# Side-chain changes in a minibinder against a CENP-V/GFA domain protein

The starting design is a 73-residue helical minibinder that cannot be placed reliably on its target, a bacterial CENP-V/GFA domain-containing protein. All structures and changes in binding described here come from computation, not experiment.

Target sequence: MKPTSTIGSCLCGAVRVEARLPSKWVAHCHCTYCRRAHGAPFVTWAGFPAENVTIDDPKSLLHWYESSQGAKRGSCANCGSPMLFASDRWPGEMHVARALLDDSLDKQPAAHVFYETHVSWLEVKDDLPKKNSVS

Starting sequence: GERYRRALEEVLNEEDGSFAISVRFFMPFESYNQFVKAMKNGDYERAIQLLVDYLEESGDDQEIYDYLKSLLQ

This is the structural model for those sequences.
Amino acid sequence: MKPTSTIGSCLCGAVRVEARLPSKWVAHCHCTYCRRAHGAPFVTWAGFPAENVTIDDPKSLLHWYESSQGAKRGSCANCGSPMLFASDRWPGEMHVARALLDDSLDKQPAAHVFYETHVSWLEVKDDLPKKNSVS
Amino acid sequence: GERYRRALEEVLNEEDGSFAISVRFFMPFESYNQFVKAMKNGDYERAIQLLVDYLEESGDDQEIYDYLKSLLQ
């Protein structure tokens, strides 16, 4: 039997996420906003329809930061884990940090996006496409 | 038609999702909104035209471009 959902949590466990499968997409984002928001060379995201994502936050610890006009990033106010991204660019979508979710998922990463701002000190050796922004 | 719908499904769903990621992240915002509306309304010829226009400007995914353009004649 294949799972119908995936689950994850912040580091301290206070904020939990459940997402119904299938996911819409999985990709590695190398943009500078993601690098700064996570303190990481890139962030792997899994995109879901927002109606398929349930956030269990009984202590109201999920904090949203508007990182740019129409875009917000959710993190746990207790432990700091960056967890979620939503933007008016993709209305009705919730993006979940892939590393927080169950080890297996219905999709593997399909591409590196915003690769023009990848860090110089980490060599990517997978065979995935490296996509730069068009404009 | 059905021919256009199947072509869109083939290019957006079959190739590990790589092209769908390109469309989602890099198609200009207004063009992307028009594309999503066309898909929702079943206007698949319009949707293909929007993808062809995007691919012509971006210069990426030549095989997909050639395929979709051939459908529009």

Each design is made from the best so far, called the baseline, and compared with it. Mutations always refer to the binder.

## F26Y

The F26Y variant is predicted to associate about as readily as the baseline. It adds a hydroxyl to an aromatic ring in helix 2, but neither design has a dependable pose in which to judge that group. Phe26 stays.

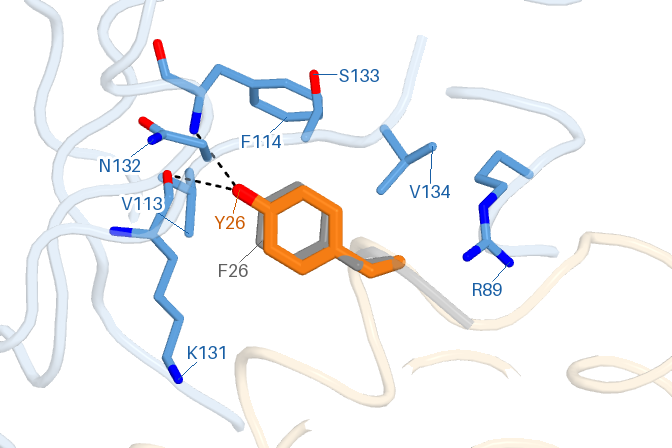
F26Y, with the old side chain gray, the new one orange and target residues, including Val113, Phe114 and Lys131, blue. Dashes in these pictures mark polar contacts in a single prediction; a bond that most other predictions lack is treated as absent in the text.

## D16M/Y54V

The predicted outcome for D16M/Y54V, relative to the baseline, is a loss. A loop carboxylate becomes hydrophobic, and helix 4 trades an aromatic ring for a small branched group. With the placement uncertain, no contact explains the result.

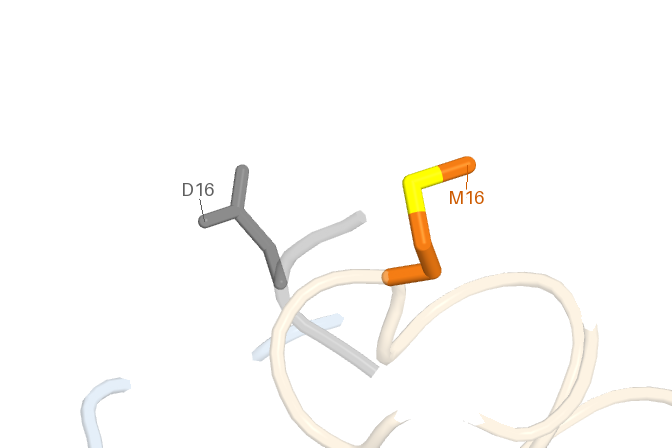
D16M, with no target residue near enough to draw.

## F25M

With F25M, modelled binding deteriorates. A flexible thioether replaces a flat ring in helix 2. The ring's shape or size may matter, although neither pose is secure enough to show how.

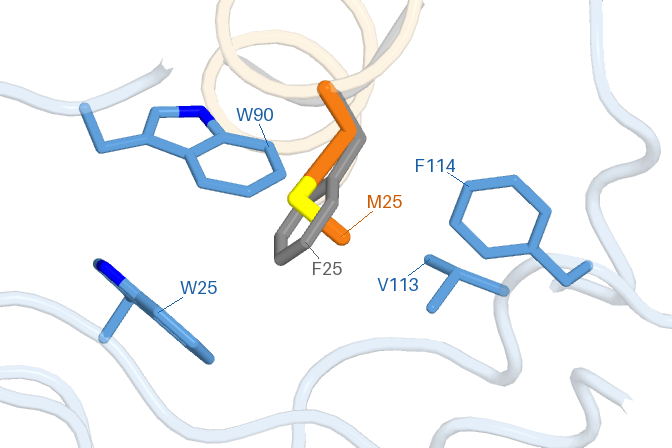
F25M beside target Trp25, Trp90, Val113 and Phe114.

## Y4L

The Y4L variant is expected to bind about as readily as the baseline. Helix 1 seems to tolerate an aliphatic side chain here, but the pose remains unresolved and the mutation is not kept.

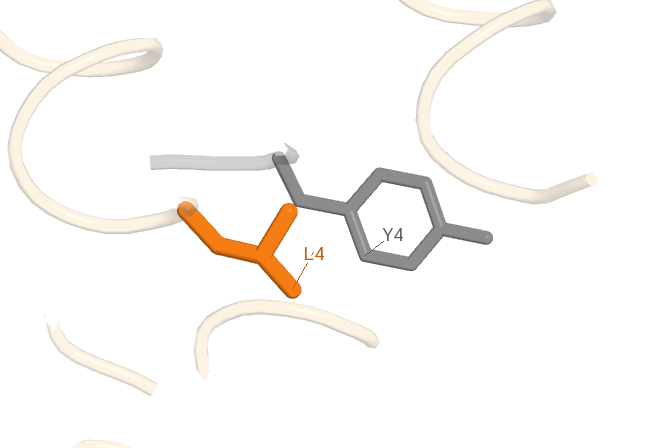
Y4L, with no target residue within drawing range.

## R24P/F29V

Against the baseline, R24P/F29V is a computed loss. Proline removes a backbone hydrogen-bond donor in helix 2, and valine, placed in helix 3, generally suits helices poorly. Either could disturb the fold, though there are no trustworthy contacts to consult.

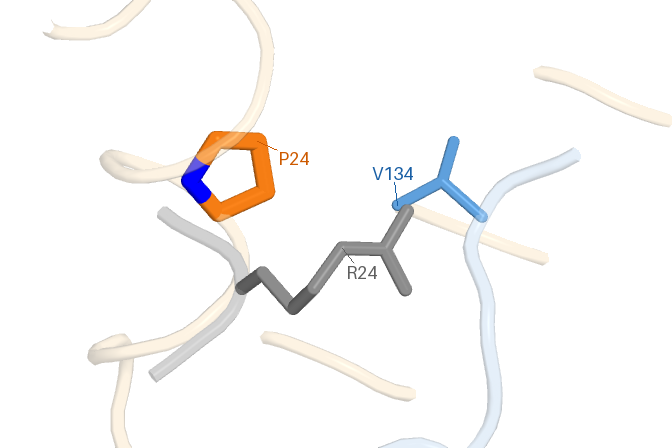
R24P and target Val134, with the old binder superposed on the new pose.

## R24L/P28L

For R24L/P28L, predicted binding weakens. Helix 2 loses a positive charge and the following loop loses a rigid proline. The two effects cannot be separated, and the binding mode is still undefined.

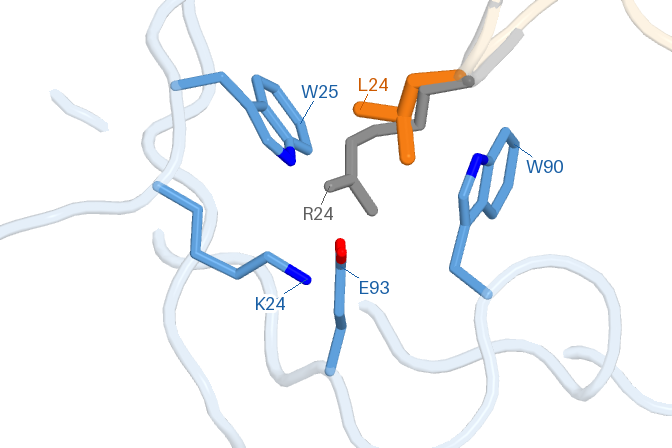
R24L beside target Lys24, Trp25, Trp90 and Glu93.

## F25S/Y54R

The F25S/Y54R variant is modelled to associate less readily than the baseline. Aromatic residues in helices 2 and 4 give way to a small alcohol and a cation, again without a reliable pose. The result agrees with F25M in suggesting a role for binder Phe25, though Y54R may contribute.

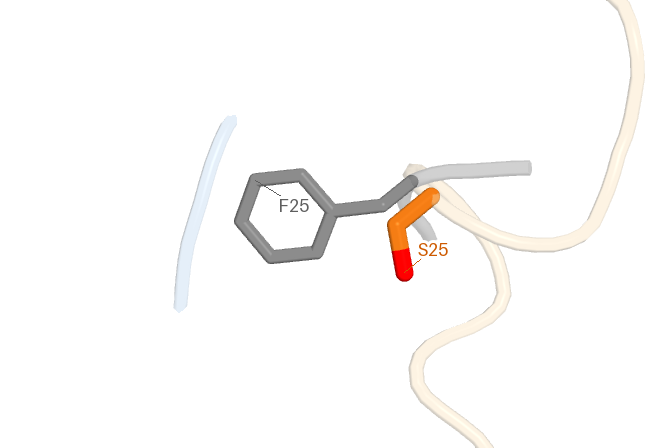
F25S, with the old binder superposed on the new pose and no target residue nearby.

## D16F/Y32D

The computed outcome for D16F/Y32D is a loss against the baseline. An aromatic ring replaces an acid in the loop, and the reverse happens in helix 3. The uncertain pose leaves the cause open.

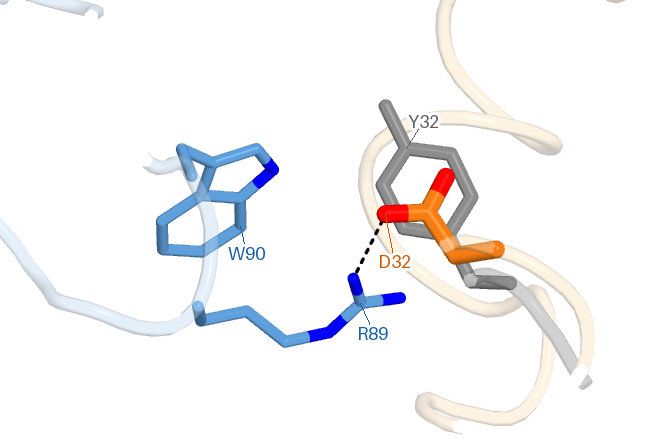
Y32D beside target Arg89 and Trp90.

## D16E/M27E

With D16E/M27E, binding is predicted to deteriorate. One loop acid lengthens and a hydrophobic loop residue becomes charged. No dependable contacts account for this, and the starting design remains the baseline.

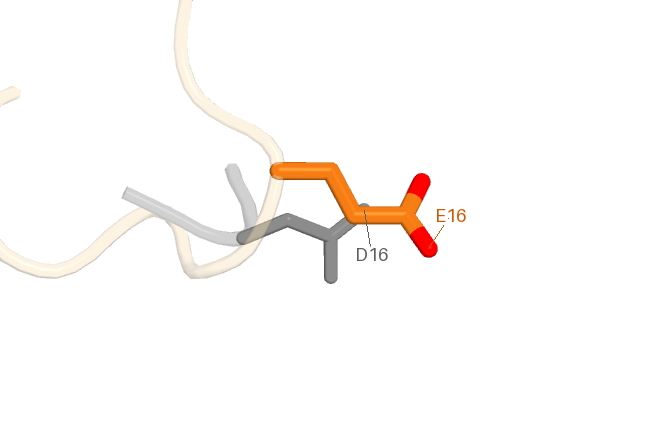
D16E, with the old binder overlaid on the new pose and no target residue in range.

## F29Q

The F29Q variant is predicted to associate more readily than the baseline, and replaces it. The binder now adopts a well-defined pose, in which Gln29 of helix 3 lies against target Arg89 and hydrogen-bonds to it. An amide offers a directional polar interaction that phenylalanine cannot, which plausibly helps fix the binder's orientation.

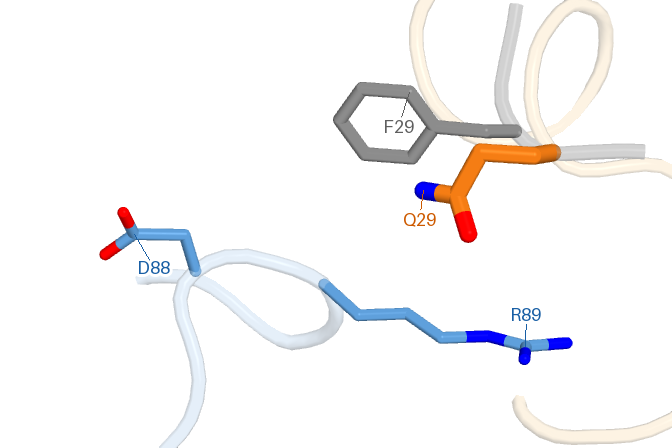
F29Q beside target Asp88 and Arg89.

## R24K/M27D

Compared with the new baseline, R24K/M27D is a large predicted loss. Beforehand, binder Arg24 rests on target Trp25 and Trp90, makes a backbone hydrogen bond to Trp90 and forms a salt bridge with Glu93, despite the like charge of target Lys24 nearby. Binder Met27 only grazes target Arg89. Afterwards the pose is no longer reliable, so the damage cannot be traced to either mutation.

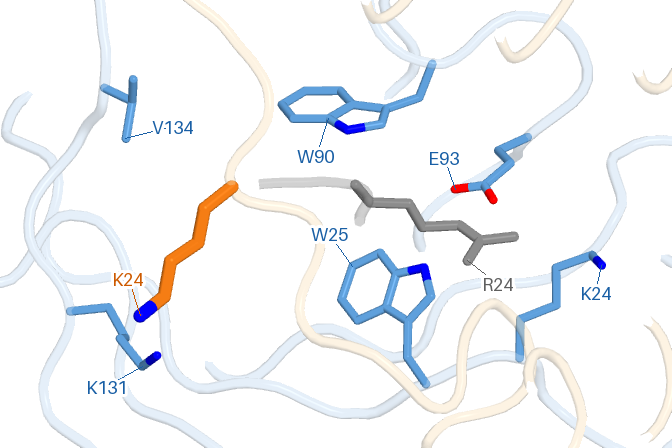
R24K, with the variant overlaid on the earlier pose, near target Lys24, Trp25, Trp90 and Glu93.

## E15P/R24K

For E15P/R24K, modelled binding declines. The new lysine keeps the tryptophan contacts and the salt bridge to target Glu93, and adds a hydrogen bond to target His95. Binder Pro15, like the glutamate before it, merely brushes target Asp106 and Lys107. These contacts do not explain the decline; a stiffened loop or the missing guanidinium group might.

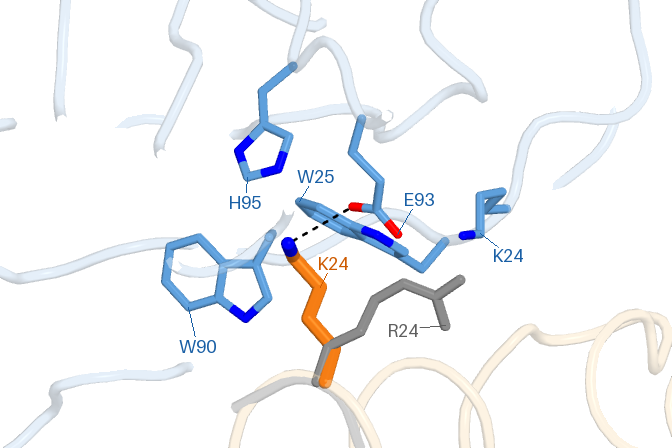
R24K among target Lys24, Trp25, Trp90, Glu93 and His95.

## E15N

The E15N variant is expected to bind more readily than the baseline and is carried forward. This loop residue stays peripheral, exchanging faint contact with target Asp106 and Lys107 for faint contact with Ala110. The benefit may instead come through its neighbours: binder Asn13 now hydrogen-bonds to target Lys107, and binder Asp16 settles against target Gln108 and bonds to its backbone. Binder Phe26 meanwhile loses its packing against target Val113.

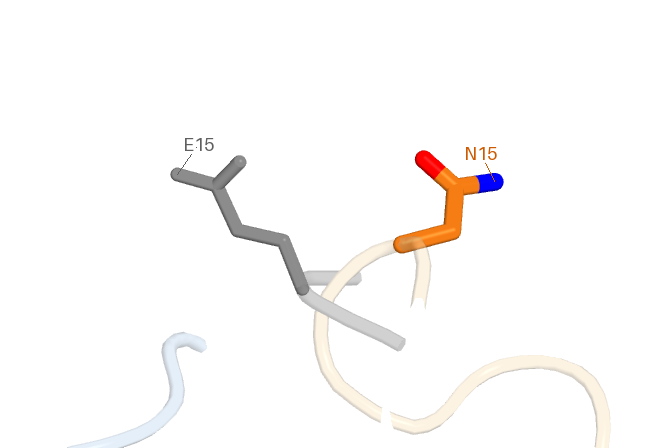
E15N, with the old binder superposed on the new pose and no target residue close enough to show.

## N13D/S18E

The predicted outcome for N13D/S18E is a wash, and the baseline stands. In helix 1, Asp13 turns the hydrogen bond with target Lys107 into a salt bridge, and binder Asp16 also meets that lysine. In helix 2, Glu18 skims target Ala110, as serine did, and now Pro129. The cost of desolvating the added charges may offset the ion pair.

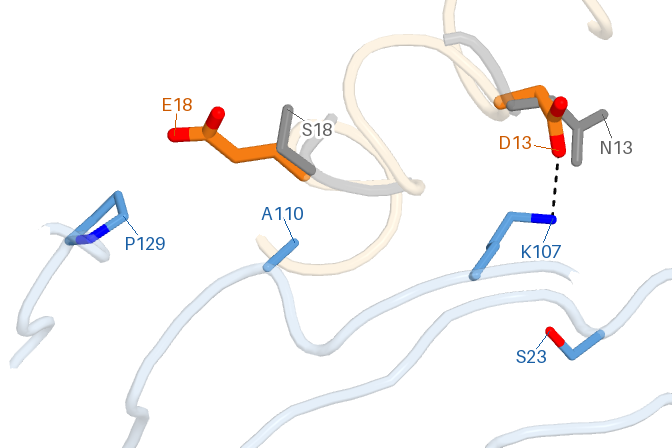
N13D/S18E with target Ser23, Lys107, Ala110 and Pro129.

## R24Y

With R24Y, computed binding deteriorates. Tyrosine retains packing against target Lys24 and Trp25 and the backbone bond to Trp90, but gives up the Glu93 salt bridge and the packing against Trp90 and Glu93. Binder Asp16 releases target Gln108, binder Ile21 shifts from target Ala27 to Lys131, and binder Phe26 regains target Val113. In this design, the losses seem to outweigh the new packing and the relief of charge repulsion.

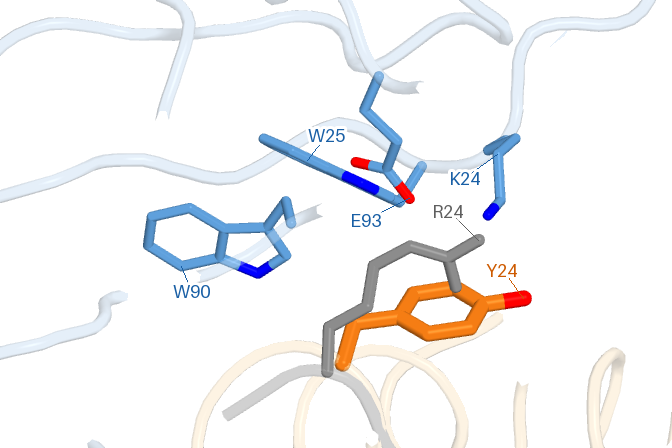
R24Y beside target Lys24, Trp25, Trp90 and Glu93.

## R24Y/L51I

The R24Y/L51I variant is predicted to associate more readily than the baseline, and both mutations are kept. Binder Tyr24 again lacks the salt bridge, but now makes backbone hydrogen bonds to both target Arg89 and Trp90. Binder Ser18 meets target Pro129 and forms a backbone bond to Lys131, which binder Ile21 also contacts. The hydrogen bonds to target Lys107 and Gln108 disappear.

Since R24Y alone is unfavorable, L51I makes the difference in this background. Neither leucine nor isoleucine at this helix 4 position contacts the target consistently, so the effect is presumably indirect, perhaps through the binder's internal packing.

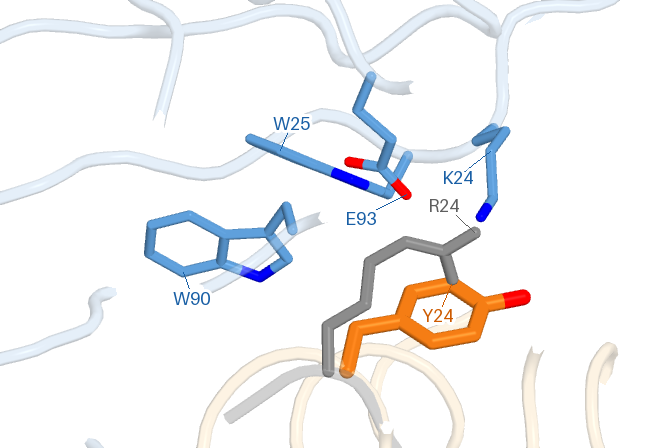
R24Y in the double mutant, with target Lys24, Trp25, Trp90 and Glu93.

## G1D/N15E

Set against this baseline, G1D/N15E is a modelled loss. Neither position holds a lasting target contact before or after. Even so, binder Ser18 loses target Pro129 and Lys131, and binder Tyr24 loses its backbone bond to target Arg89. The result fits the earlier preference for Asn15, although the new N-terminal acid could share the blame.

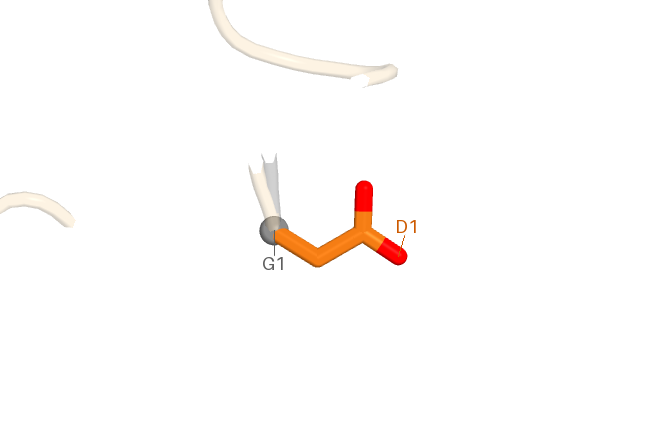
G1D, with the old binder overlaid on the new pose and no target residue nearby.

## F26L

For F26L, predicted binding weakens. Leucine touches the same target residues as phenylalanine: Val113, Phe114, Lys131, Asn132 and Ser133. Along helix 2, however, Ser18 loses its hold on target Pro129 and Lys131, Ile21 moves from target Lys131 to Ala27 and Ala110, and Val23 gains a backbone bond to target Arg89. A broad ring probably fills this patch better, consistent with the earlier tolerance of tyrosine.

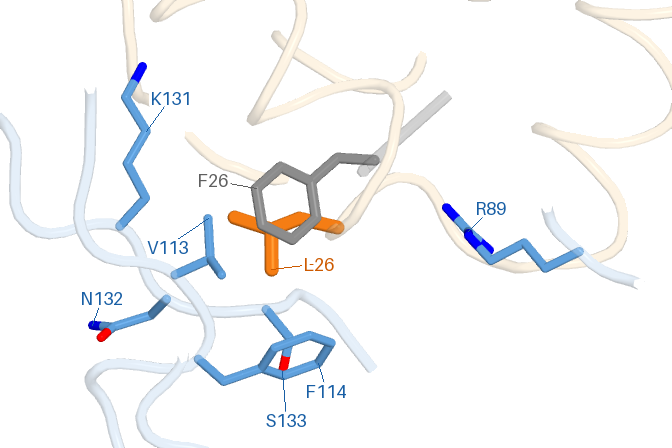
F26L with target residues including Val113, Phe114, Lys131 and Asn132.

## Y24E/K37E

The Y24E/K37E variant is expected to associate more readily than the baseline and is adopted. Where tyrosine lay against target Lys24, binder Glu24 forms a salt bridge with it. The glutamate also hydrogen-bonds to target Trp25, nestles against Trp25 and Trp90 and keeps the backbone bond to Trp90, though it sits near the like-charged Glu93. Binder Asn13 and Asp16 re-engage target Lys107 and Gln108, while the contacts of binder Ser18 and Ile21 with the target's Pro129 to Lys131 stretch lapse.

The new ion pair is a plausible cause, but K37E is never tested separately. Position 37, in helix 3, has no persistent target contact in either design, yet its charge reversal could act at a distance.

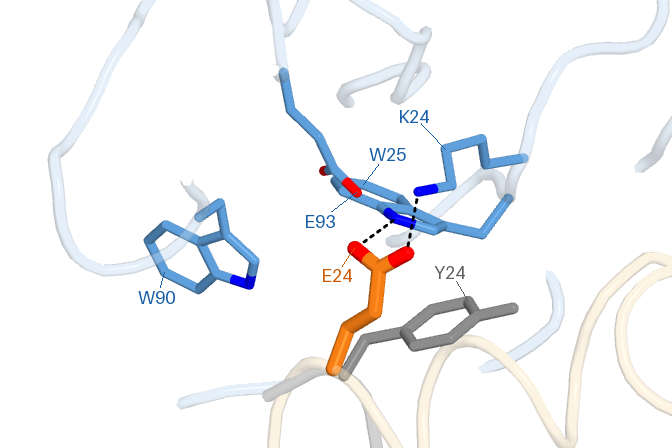
Y24E beside target Lys24, Trp25, Trp90 and Glu93.

## The combined design: E15N/R24E/F29Q/K37E/L51I

This last design is the best overall, with a well-defined interface and far better predicted binding than the start.

Final sequence: GERYRRALEEVLNENDGSFAISVEFFMPQESYNQFVEAMKNGDYERAIQLIVDYLEESGDDQEIYDYLKSLLQ

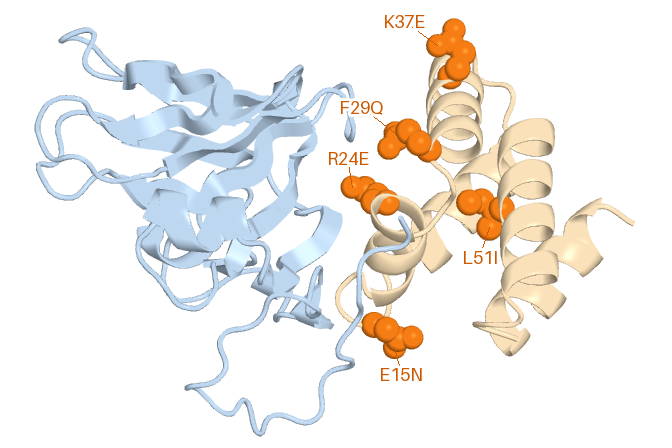
The final complex, with the target pale blue, the binder pale orange and side chains that differ from the start as orange spheres.

The predictions favor a hydrophobic face on helix 2. Binder Ile21 lies against target Trp25, Ala110 and Ala111. Binder Phe25 covers target Trp25, Trp90, Val113 and Phe114 and makes a backbone bond to Arg89, while binder Phe26 meets target Val113, Lys131 and Val134. Aromatic rings appear preferable at both 25 and 26.

Around this face, the predictions favor polar side chains: glutamine at 29 for the backbone of target Arg89, Asn13 and Asp16 for target Lys107 and Gln108, and a neutral asparagine at 15. Binder position 24 lies between opposite target charges and depends on context, faring best as glutamate accompanied by Glu37 and Ile51.

The changes to avoid are nonaromatic replacements at 25 or 26 and, more tentatively because they occur only in pairs, proline at 15 or 24, lysine or leucine at 24, acids at 27, and replacement of Asp16 or Tyr54. An added salt bridge does not guarantee a predicted gain, and a residue away from the interface can decide whether a mutation within it pays off.